Interviewer: The target is an N-acetylmuramoyl-L-alanine amidase from Veillonellaceae, possibly just one domain of it: MNRREFLRRSVFSALAVAVTGIPLSVQGEGKSAKLTVKETHFKFSEPLVRRSRTDAIVIHHVGGTDQEIPASKIHEWHLANKWAGIGYHYVIHKDGTVERGRPMNSVGAHCYDHNHNTVGICFVGDYERAVPTGAALSSGVLLMAYICKTYGIKPGPETILGHKDLNDTLCPGKNMYAKLGAFRKTVARYC

The starting design is a 65-residue minibinder: EEEELRKFLEENPKDAAYFHYFLYGFGPEPPKVFPFEPETLEDLRYFVEKFKEFRKENPEFKSFR

Folding the sequences together gives this model.
Amino acid sequence: MNRREFLRRSVFSALAVAVTGIPLSVQGEGKSAKLTVKETHFKFSEPLVRRSRTDAIVIHHVGGTDQEIPASKIHEWHLANKWAGIGYHYVIHKDGTVERGRPMNSVGAHCYDHNHNTVGICFVGDYERAVPTGAALSSGVLLMAYICKTYGIKPGPETILGHKDLNDTLCPGKNMYAKLGAFRKTVARYC
Amino acid sequence: EEEELRKFLEENPKDAAYFHYFLYGFGPEPPKVFPFEPETLEDLRYFVEKFKEFRKENPEFKSFR
Repeated sequence: MNRREFLRRSVFSALAVAVTGIPLSVQGEGKSAKLTVKETHFKFSEPLVRRSRTDAIVIHHVGGTDQEIPASKIHEWHLANKWAGIGYHYVIHKDGTVERGRPMNSVGAHCYDHNHNTVGICFVGDYERAVPTGAALSSGVLLMAYICKTYGIKPGPETILGHKDLNDTLCPGKNMYAKLGAFRKTVARYC
Repeated sequence: EEEELRKFLEENPKDAAYFHYFLYGFGPEPPKVFPFEPETLEDLRYFVEKFKEFRKENPEFKSFR
């Protein structure tokens, strides 16, 4: 990596600061946008494993309810099922708010056999029945663009996937799954 | 109506838990028990309706053993 590439990556890299609410910036193709991630401080019932490789993003929904729920509720549900806690790295709400789930440098618990190399993004709602909001989709695009730039991921059908592409499930719901093509295309404009 | 729907789920607990994962993708793997109760009666009706449809369309489907 030459000096110019290093400086450019450093400028465009998200600053992971312990302070809650610091905005992430995404730039590319003459576009500049900011995304605020609400940091959380969940206690996990088991030590988390460091994720040393990031190849893809997996899209989920909550399912079962189309009501708004906080990331802490998902954390409680995962604990109740004897998992370490929330398995998704990010939770995106209907108003576009993004919460931290599991720490970004950790192996997730969201996709059987694929947690070691993926980031899990969970959209609040039941997208087998409901349609995602514009605000949630916009935040999703920015978040995925940030992740793709951070890890050198080229957006495409092999790198931005639905849960159903990898496991035997209908997650992220038919109405969210139908949006994946547009996600990949739009995210590419930021990369 | 709610009592009847919940009784149906209670009579088919392993199948209901597996179908919950199939329908919604809850967690890293199919849960061994039904992972959470539906938030509303509408959610419960929808789940049971889809569960019955799935079983009808997939008569060879077997629950976890």

Where do they meet?

Designer: At a site made mostly of target loops. The binder's second helix lies against the target's H163 and N167 to L170, the following loop crosses W77, H78 and W83, and the third helix reaches R129. All structures and outcomes here are computed predictions about the interface, not measurements.

Interviewer: Each design is compared with the best so far, the incumbent. Take the binder mutations P28S and D43E together. P28 rests on the target's W83 and A109, with a backbone hydrogen bond to Y112, and D43 forms a salt bridge with R129. Better, worse or a tie?

Designer: A predicted tie, so neither is kept. S28 adds hydrogen bonds to the target's A109 and N115, while the longer E43 loses the salt bridge. A gain and a loss may be cancelling.

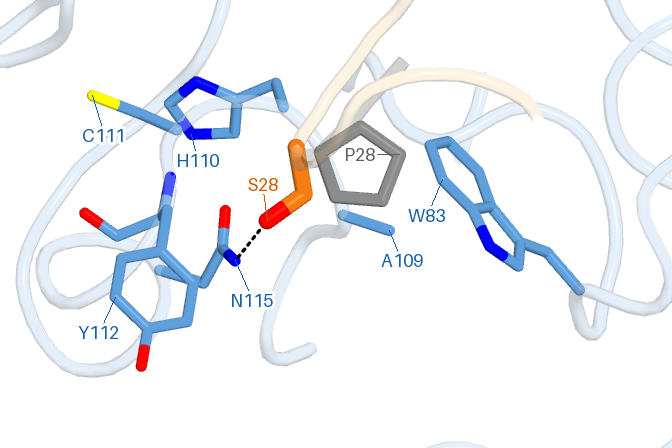
P28S near the target's W83, A109, Y112 and N115, with the old side chain gray, the new one orange and target residues blue. In every panel, a dashed line is a polar contact in that particular model; the text follows the consensus of the predictions, so the two can differ.

Interviewer: The binder's G27 only grazes the target around H78, W83 and Y88. Does G27S make it stick better?

Designer: No, predicted binding stays roughly where it was. Serine leans on the target's W83, but the binder's Y21 loses its hydrogen bond to H163. A small side chain seems tolerated without profit.

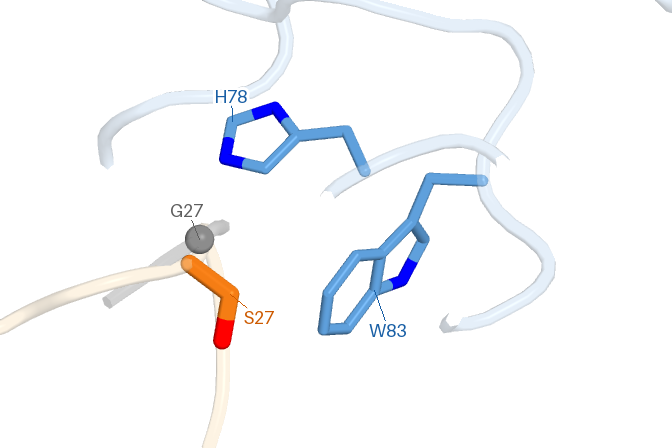
G27S beside the target's H78 and W83.

Interviewer: Estimate the effect of Y24F with E39D. The binder's Y24 covers the target's G63 and G64 and bonds to H61 through its backbone, while E39 lies against T65.

Designer: The pair likely maintains binding. F24 still covers the glycines, though the H61 bond goes, and the shorter D39 merely brushes Q67. Those losses apparently cost little.

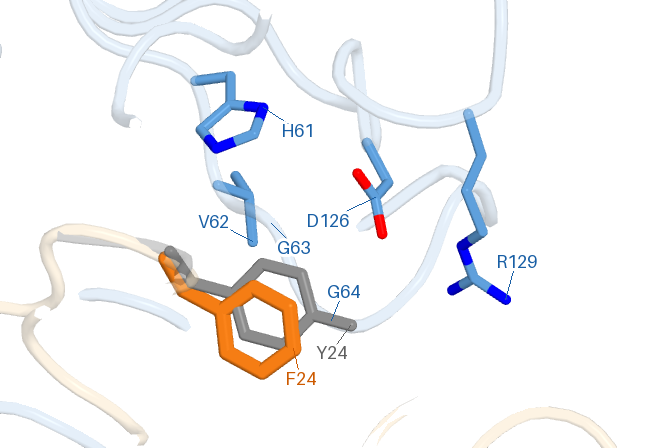
Y24F near the target's H61, G63 and G64.

Interviewer: And Y24F alone, with the same starting contacts to H61 and the glycines: harmful or helpful?

Designer: Neither, in the prediction. F24 keeps those contacts and also meets the target's D126. The ring seems sufficient in this setting, where the tyrosine hydroxyl has no steady partner.

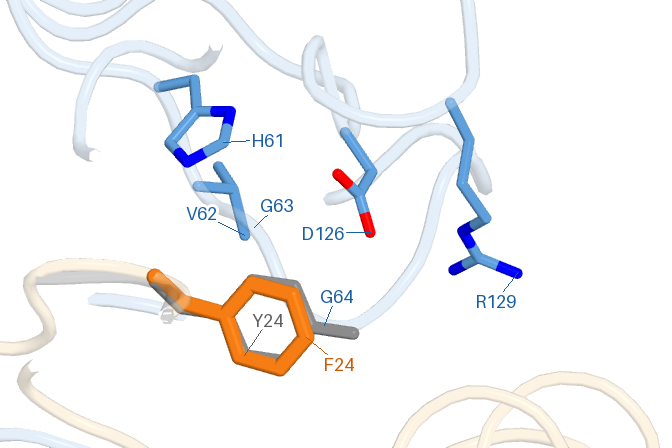
Y24F among the target's H61, G63, G64 and D126.

Interviewer: How would you tag G27N, at the binder glycine that skims H78 and W83?

Designer: As a computed tie. Asparagine touches the target's N81 and hydrogen-bonds to W83, but the binder's F26 leaves W83 and Y21 leaves H163. It appears to trade contacts, and the starting design remains the incumbent.

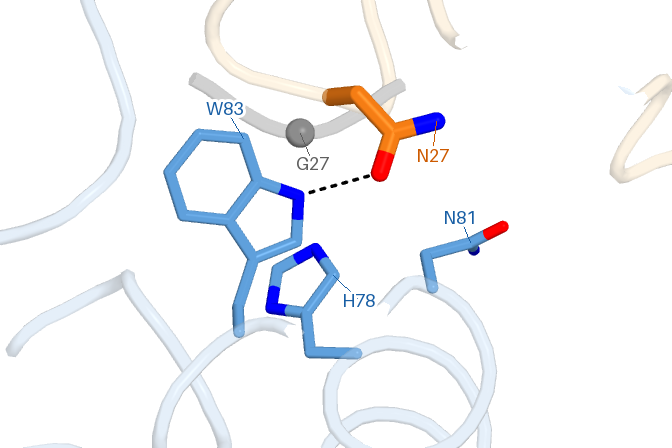
G27N near the target's H78, N81 and W83.

Interviewer: The binder's P38 has no steady contact, and E39 lies against the target's T65. Do P38A and E39M together strengthen binding?

Designer: Yes, they are predicted to, and this design becomes the incumbent. A38 settles against the target's W77 and M39 against G64, while the binder's G27 gains a backbone hydrogen bond to Y88. Removing proline may let the loop adjust, and methionine offers an uncharged surface, but the credit can't be divided.

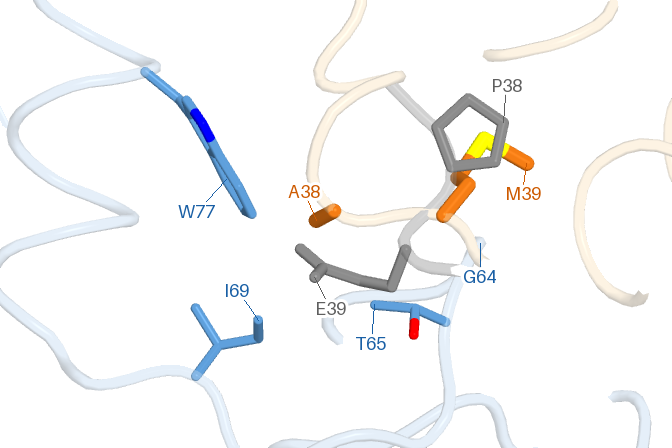
P38A and E39M near the target's G64, T65 and W77, with the old binder laid onto the new pose.

Interviewer: What is your estimate for V33D? The binder's valine touches the target's A80, and its backbone bonds to N81.

Designer: It likely impairs binding. Aspartate hardly reaches N81, and the binder's P35 comes off W77. A charge is probably a poor substitute for a nonpolar group beside the alanine's methyl.

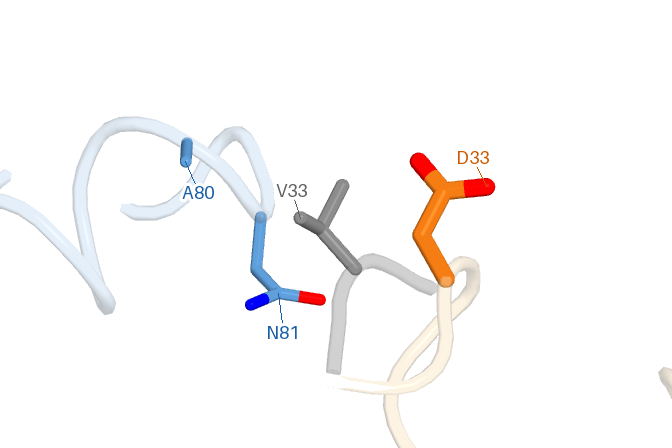
V33D beside the target's A80 and N81.

Interviewer: In the incumbent, D43 hydrogen-bonds to the target's T65 as well as pairing with R129. Does D43H help or harm?

Designer: It does great harm in the prediction. Histidine lies along the target's G64 to D66 but makes neither polar interaction. The arginine probably favors a negative partner, which would also fit the milder result with glutamate, although that came alongside another mutation.

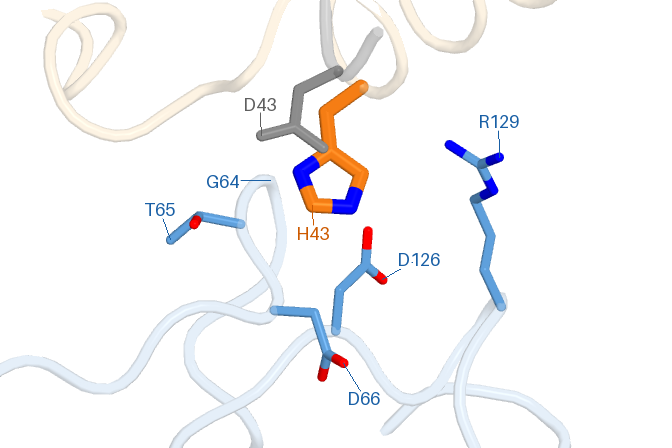
D43H near the target's G64, T65, D66 and R129.

Interviewer: Now P28S with F64L. The binder's P28 touches the target's W83, A109 and H110 and bonds to the Y112 backbone, while its F64 has no steady contact. Better, worse or level?

Designer: Better, as computed, and both mutations enter the incumbent. Serine brings a hydroxyl and a backbone NH that proline lacks, and it hydrogen-bonds to the target's N115 and the backbones of A109 and Y112. The binder's Y24 also gains a hydrogen bond to D126. L64 stays clear of the target, so serine is the more obvious explanation, but no design isolates it.

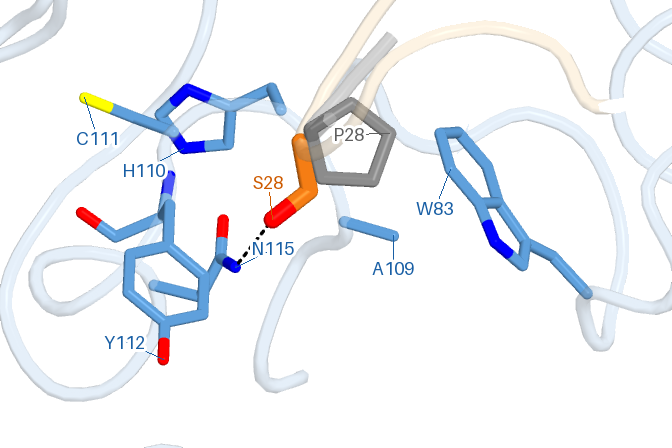
P28S among the target's W83, A109, H110, Y112 and N115.

Interviewer: The binder's Y21 sits against the target's H163 and T169 and hydrogen-bonds to N167. Does Y21W tighten the grip?

Designer: No, the modelled binding is worse. Tryptophan keeps a backbone bond to T169 and touches N167, but loses the N167 hydrogen bond and the fit against H163. The larger ring probably suits this spot less well.

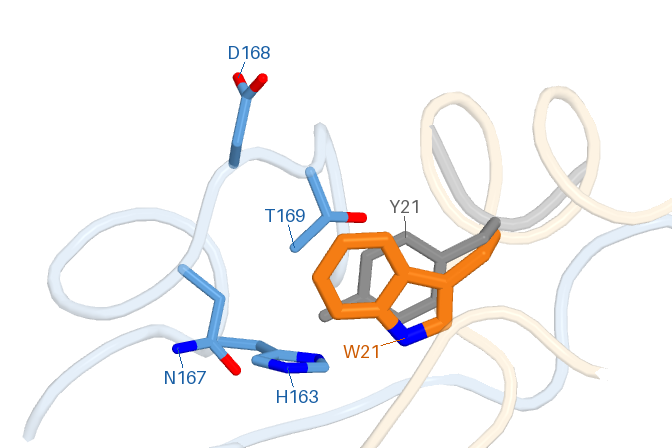
Y21W near the target's H163, N167 and T169.

Interviewer: The binder's E29 just brushes the target's W83 and Y112. What do you expect from E29P?

Designer: It likely impairs binding severely. Proline does meet W83, but the binder's F26 and K32 both lose their packing against N81. Its rigid ring may distort the loop around it.

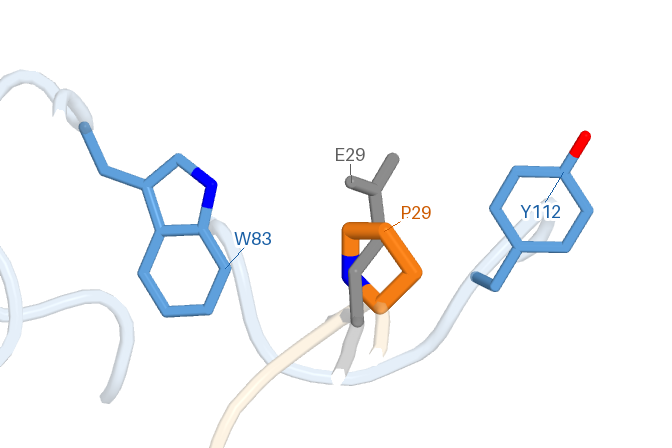
E29P beside the target's W83 and Y112.

Interviewer: The incumbent's G27 has a backbone bond to the target's Y88. Is G27Q helpful or harmful?

Designer: Very harmful, by the prediction. Glutamine presses against H78 and W83, and the Y88 bond goes. The binder's F26 slips off W83, and S28 shifts from A109 and Y112 toward H110 and C111. Serine and asparagine were tolerated in the starting design, so either glutamine is too long or the loop now has less room.

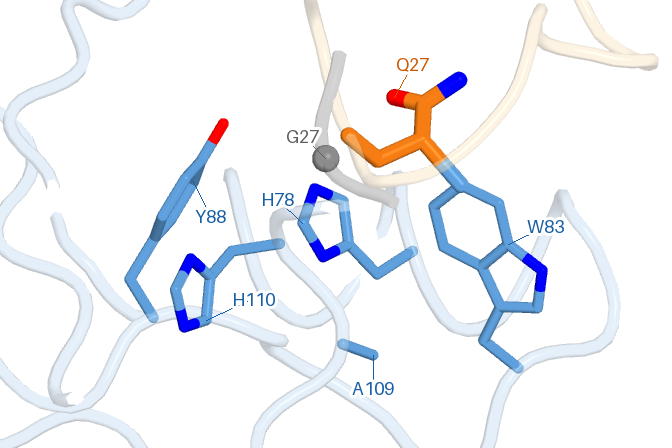
G27Q among the target's H78, W83, Y88, A109 and H110.

Interviewer: The binder's F22 lies on the target's D168 and L170, with backbone bonds to T169 and L170. Which tag does F22K get?

Designer: Better, in the model, and it joins the incumbent. Lysine forms a salt bridge with D168 and keeps the backbone bond to L170. Pairing with the aspartate's charge seems worth more than covering it with a ring, even though the binder's G27 loses its bond to Y88.

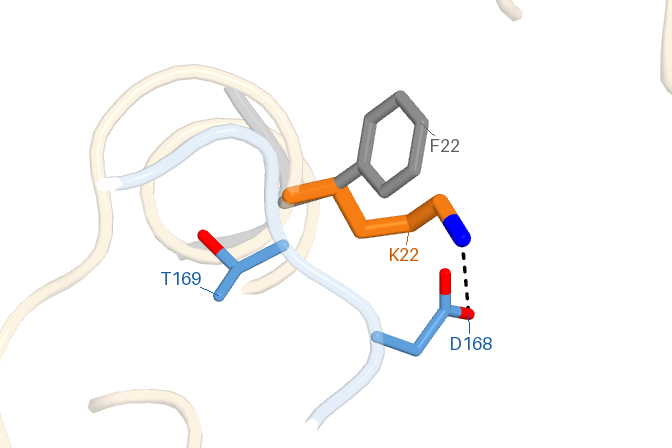
F22K near the target's D168 and T169, with the old binder laid onto the new pose.

Interviewer: E2, in the binder's first helix, makes no steady contact with the target. Does E2H improve binding?

Designer: No, binding is predicted to weaken. Histidine makes no steady contact either. Some hydrogen bonds come and go elsewhere, but the contacts don't explain the result.

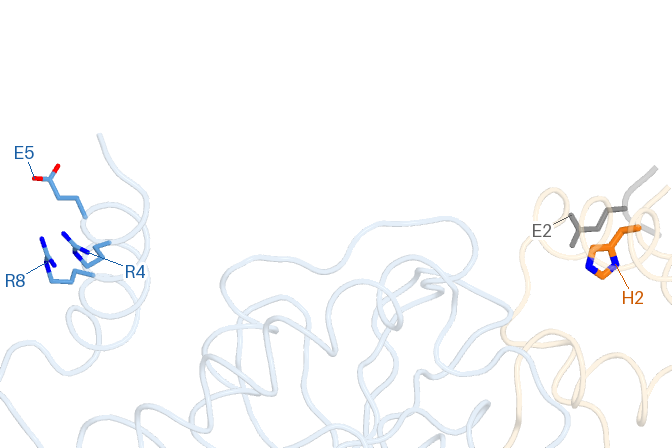
E2H with the target's R4, E5 and R8.

Interviewer: Give me an estimate for Y18P with R55L. The binder's Y18 grazes the target's D168, and R55 has no steady contact.

Designer: They likely impair binding. Neither new residue holds on to the target. Proline could disturb the helix carrying the binder's Y21, K22 and Y24, but the contacts don't show that, and leucine may share the blame.

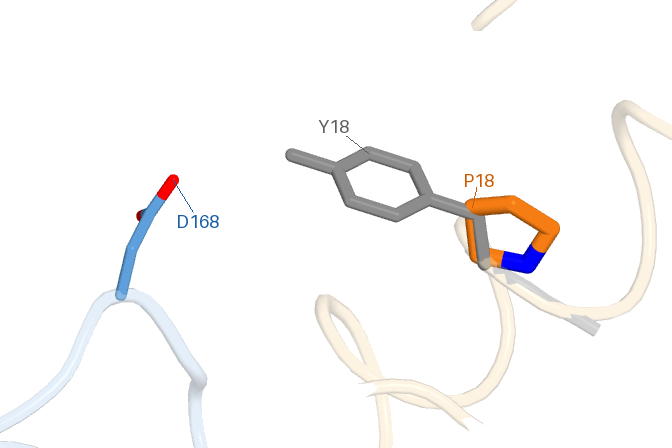
Y18P near the target's D168.

Interviewer: The binder's L23 lightly touches the target's E128, L170 and C171. Does L23D hurt or help?

Designer: It hurts badly in the prediction. Aspartate has the same faint contacts, but the binder's Y24 loses its hydrogen bond to D126, and F26 its backbone bonds to H78 and Y88. A negative charge near the target's E128 may be repelled and unsettle its neighbors.

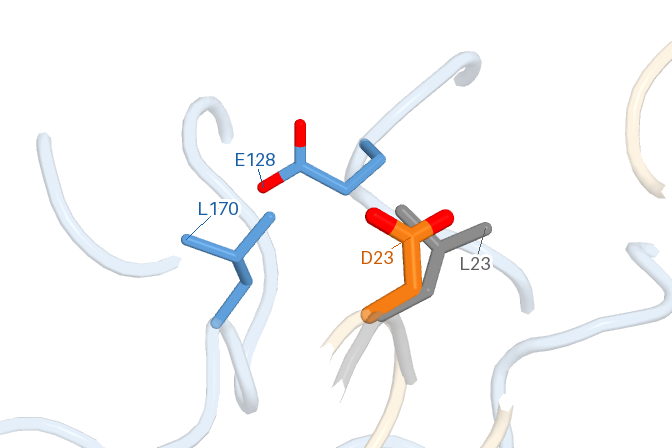
L23D beside the target's E128 and L170.

Interviewer: Consider Y24F on this incumbent, where the binder's Y24 bonds to the target's H61 and D126 and lies against G63, G64 and E128. Better, worse or a tie?

Designer: Worse, as modelled. Phenylalanine keeps the packing and the H61 bond but cannot hydrogen-bond to D126, and the binder's F26 again loses its bonds to H78 and Y88. The hydroxyl seemed dispensable when it had no partner, and probably matters now that it has one.

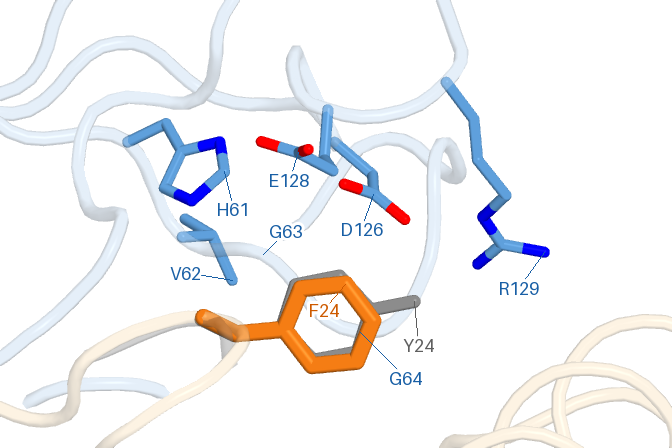
Y24F near the target's H61, G63, G64, D126 and E128.

Interviewer: Which design comes out best overall?

Designer: The one carrying F22K, P28S, P38A, E39M and F64L. Its predicted binding is far better than the start's, and its interface is modelled with confidence: EEEELRKFLEENPKDAAYFHYKLYGFGSEPPKVFPFEAMTLEDLRYFVEKFKEFRKENPEFKSLR

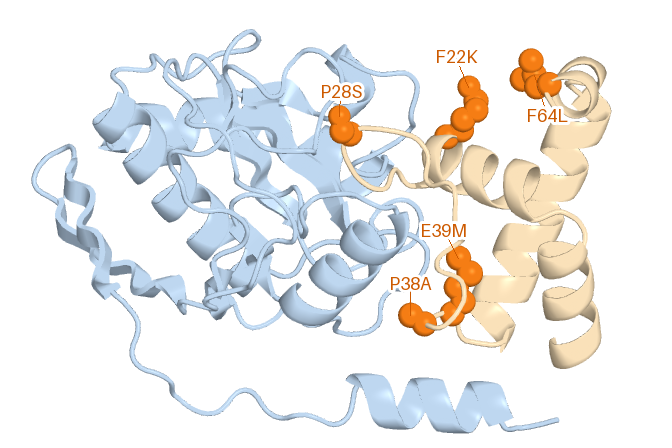
The whole final complex, with the target pale blue, the binder pale orange and side chains that differ from the start as orange spheres.

Interviewer: So what does this target want from a binder?

Designer: The predictions favor complementary charges: lysine at binder position 22 for the target's D168, and aspartate at 43 for R129 and T65. They favor tyrosine at 21 against H163 and T169, and at 24, where the ring covers G63 and G64 and the hydroxyl can reach D126.

In the binder's loop, F26 nestles among the target's W77, H78 and W83 throughout the best design's aromatic patch, and backbone hydrogen bonds do much of the anchoring. Position 27 is safest as glycine, and 33 does better with valine than with a negative charge. Serine at 28, alanine at 38 and methionine at 39 are favored too, though each arrived with another mutation.

The predictions argue against extra bulk at binder position 21, glutamine at 27, proline at 29 and perhaps 18, aspartate at 23, and histidine at 43 or, for unclear reasons, at 2. Even a residue that scarcely meets the target can be costly to change, probably because it helps position those that do.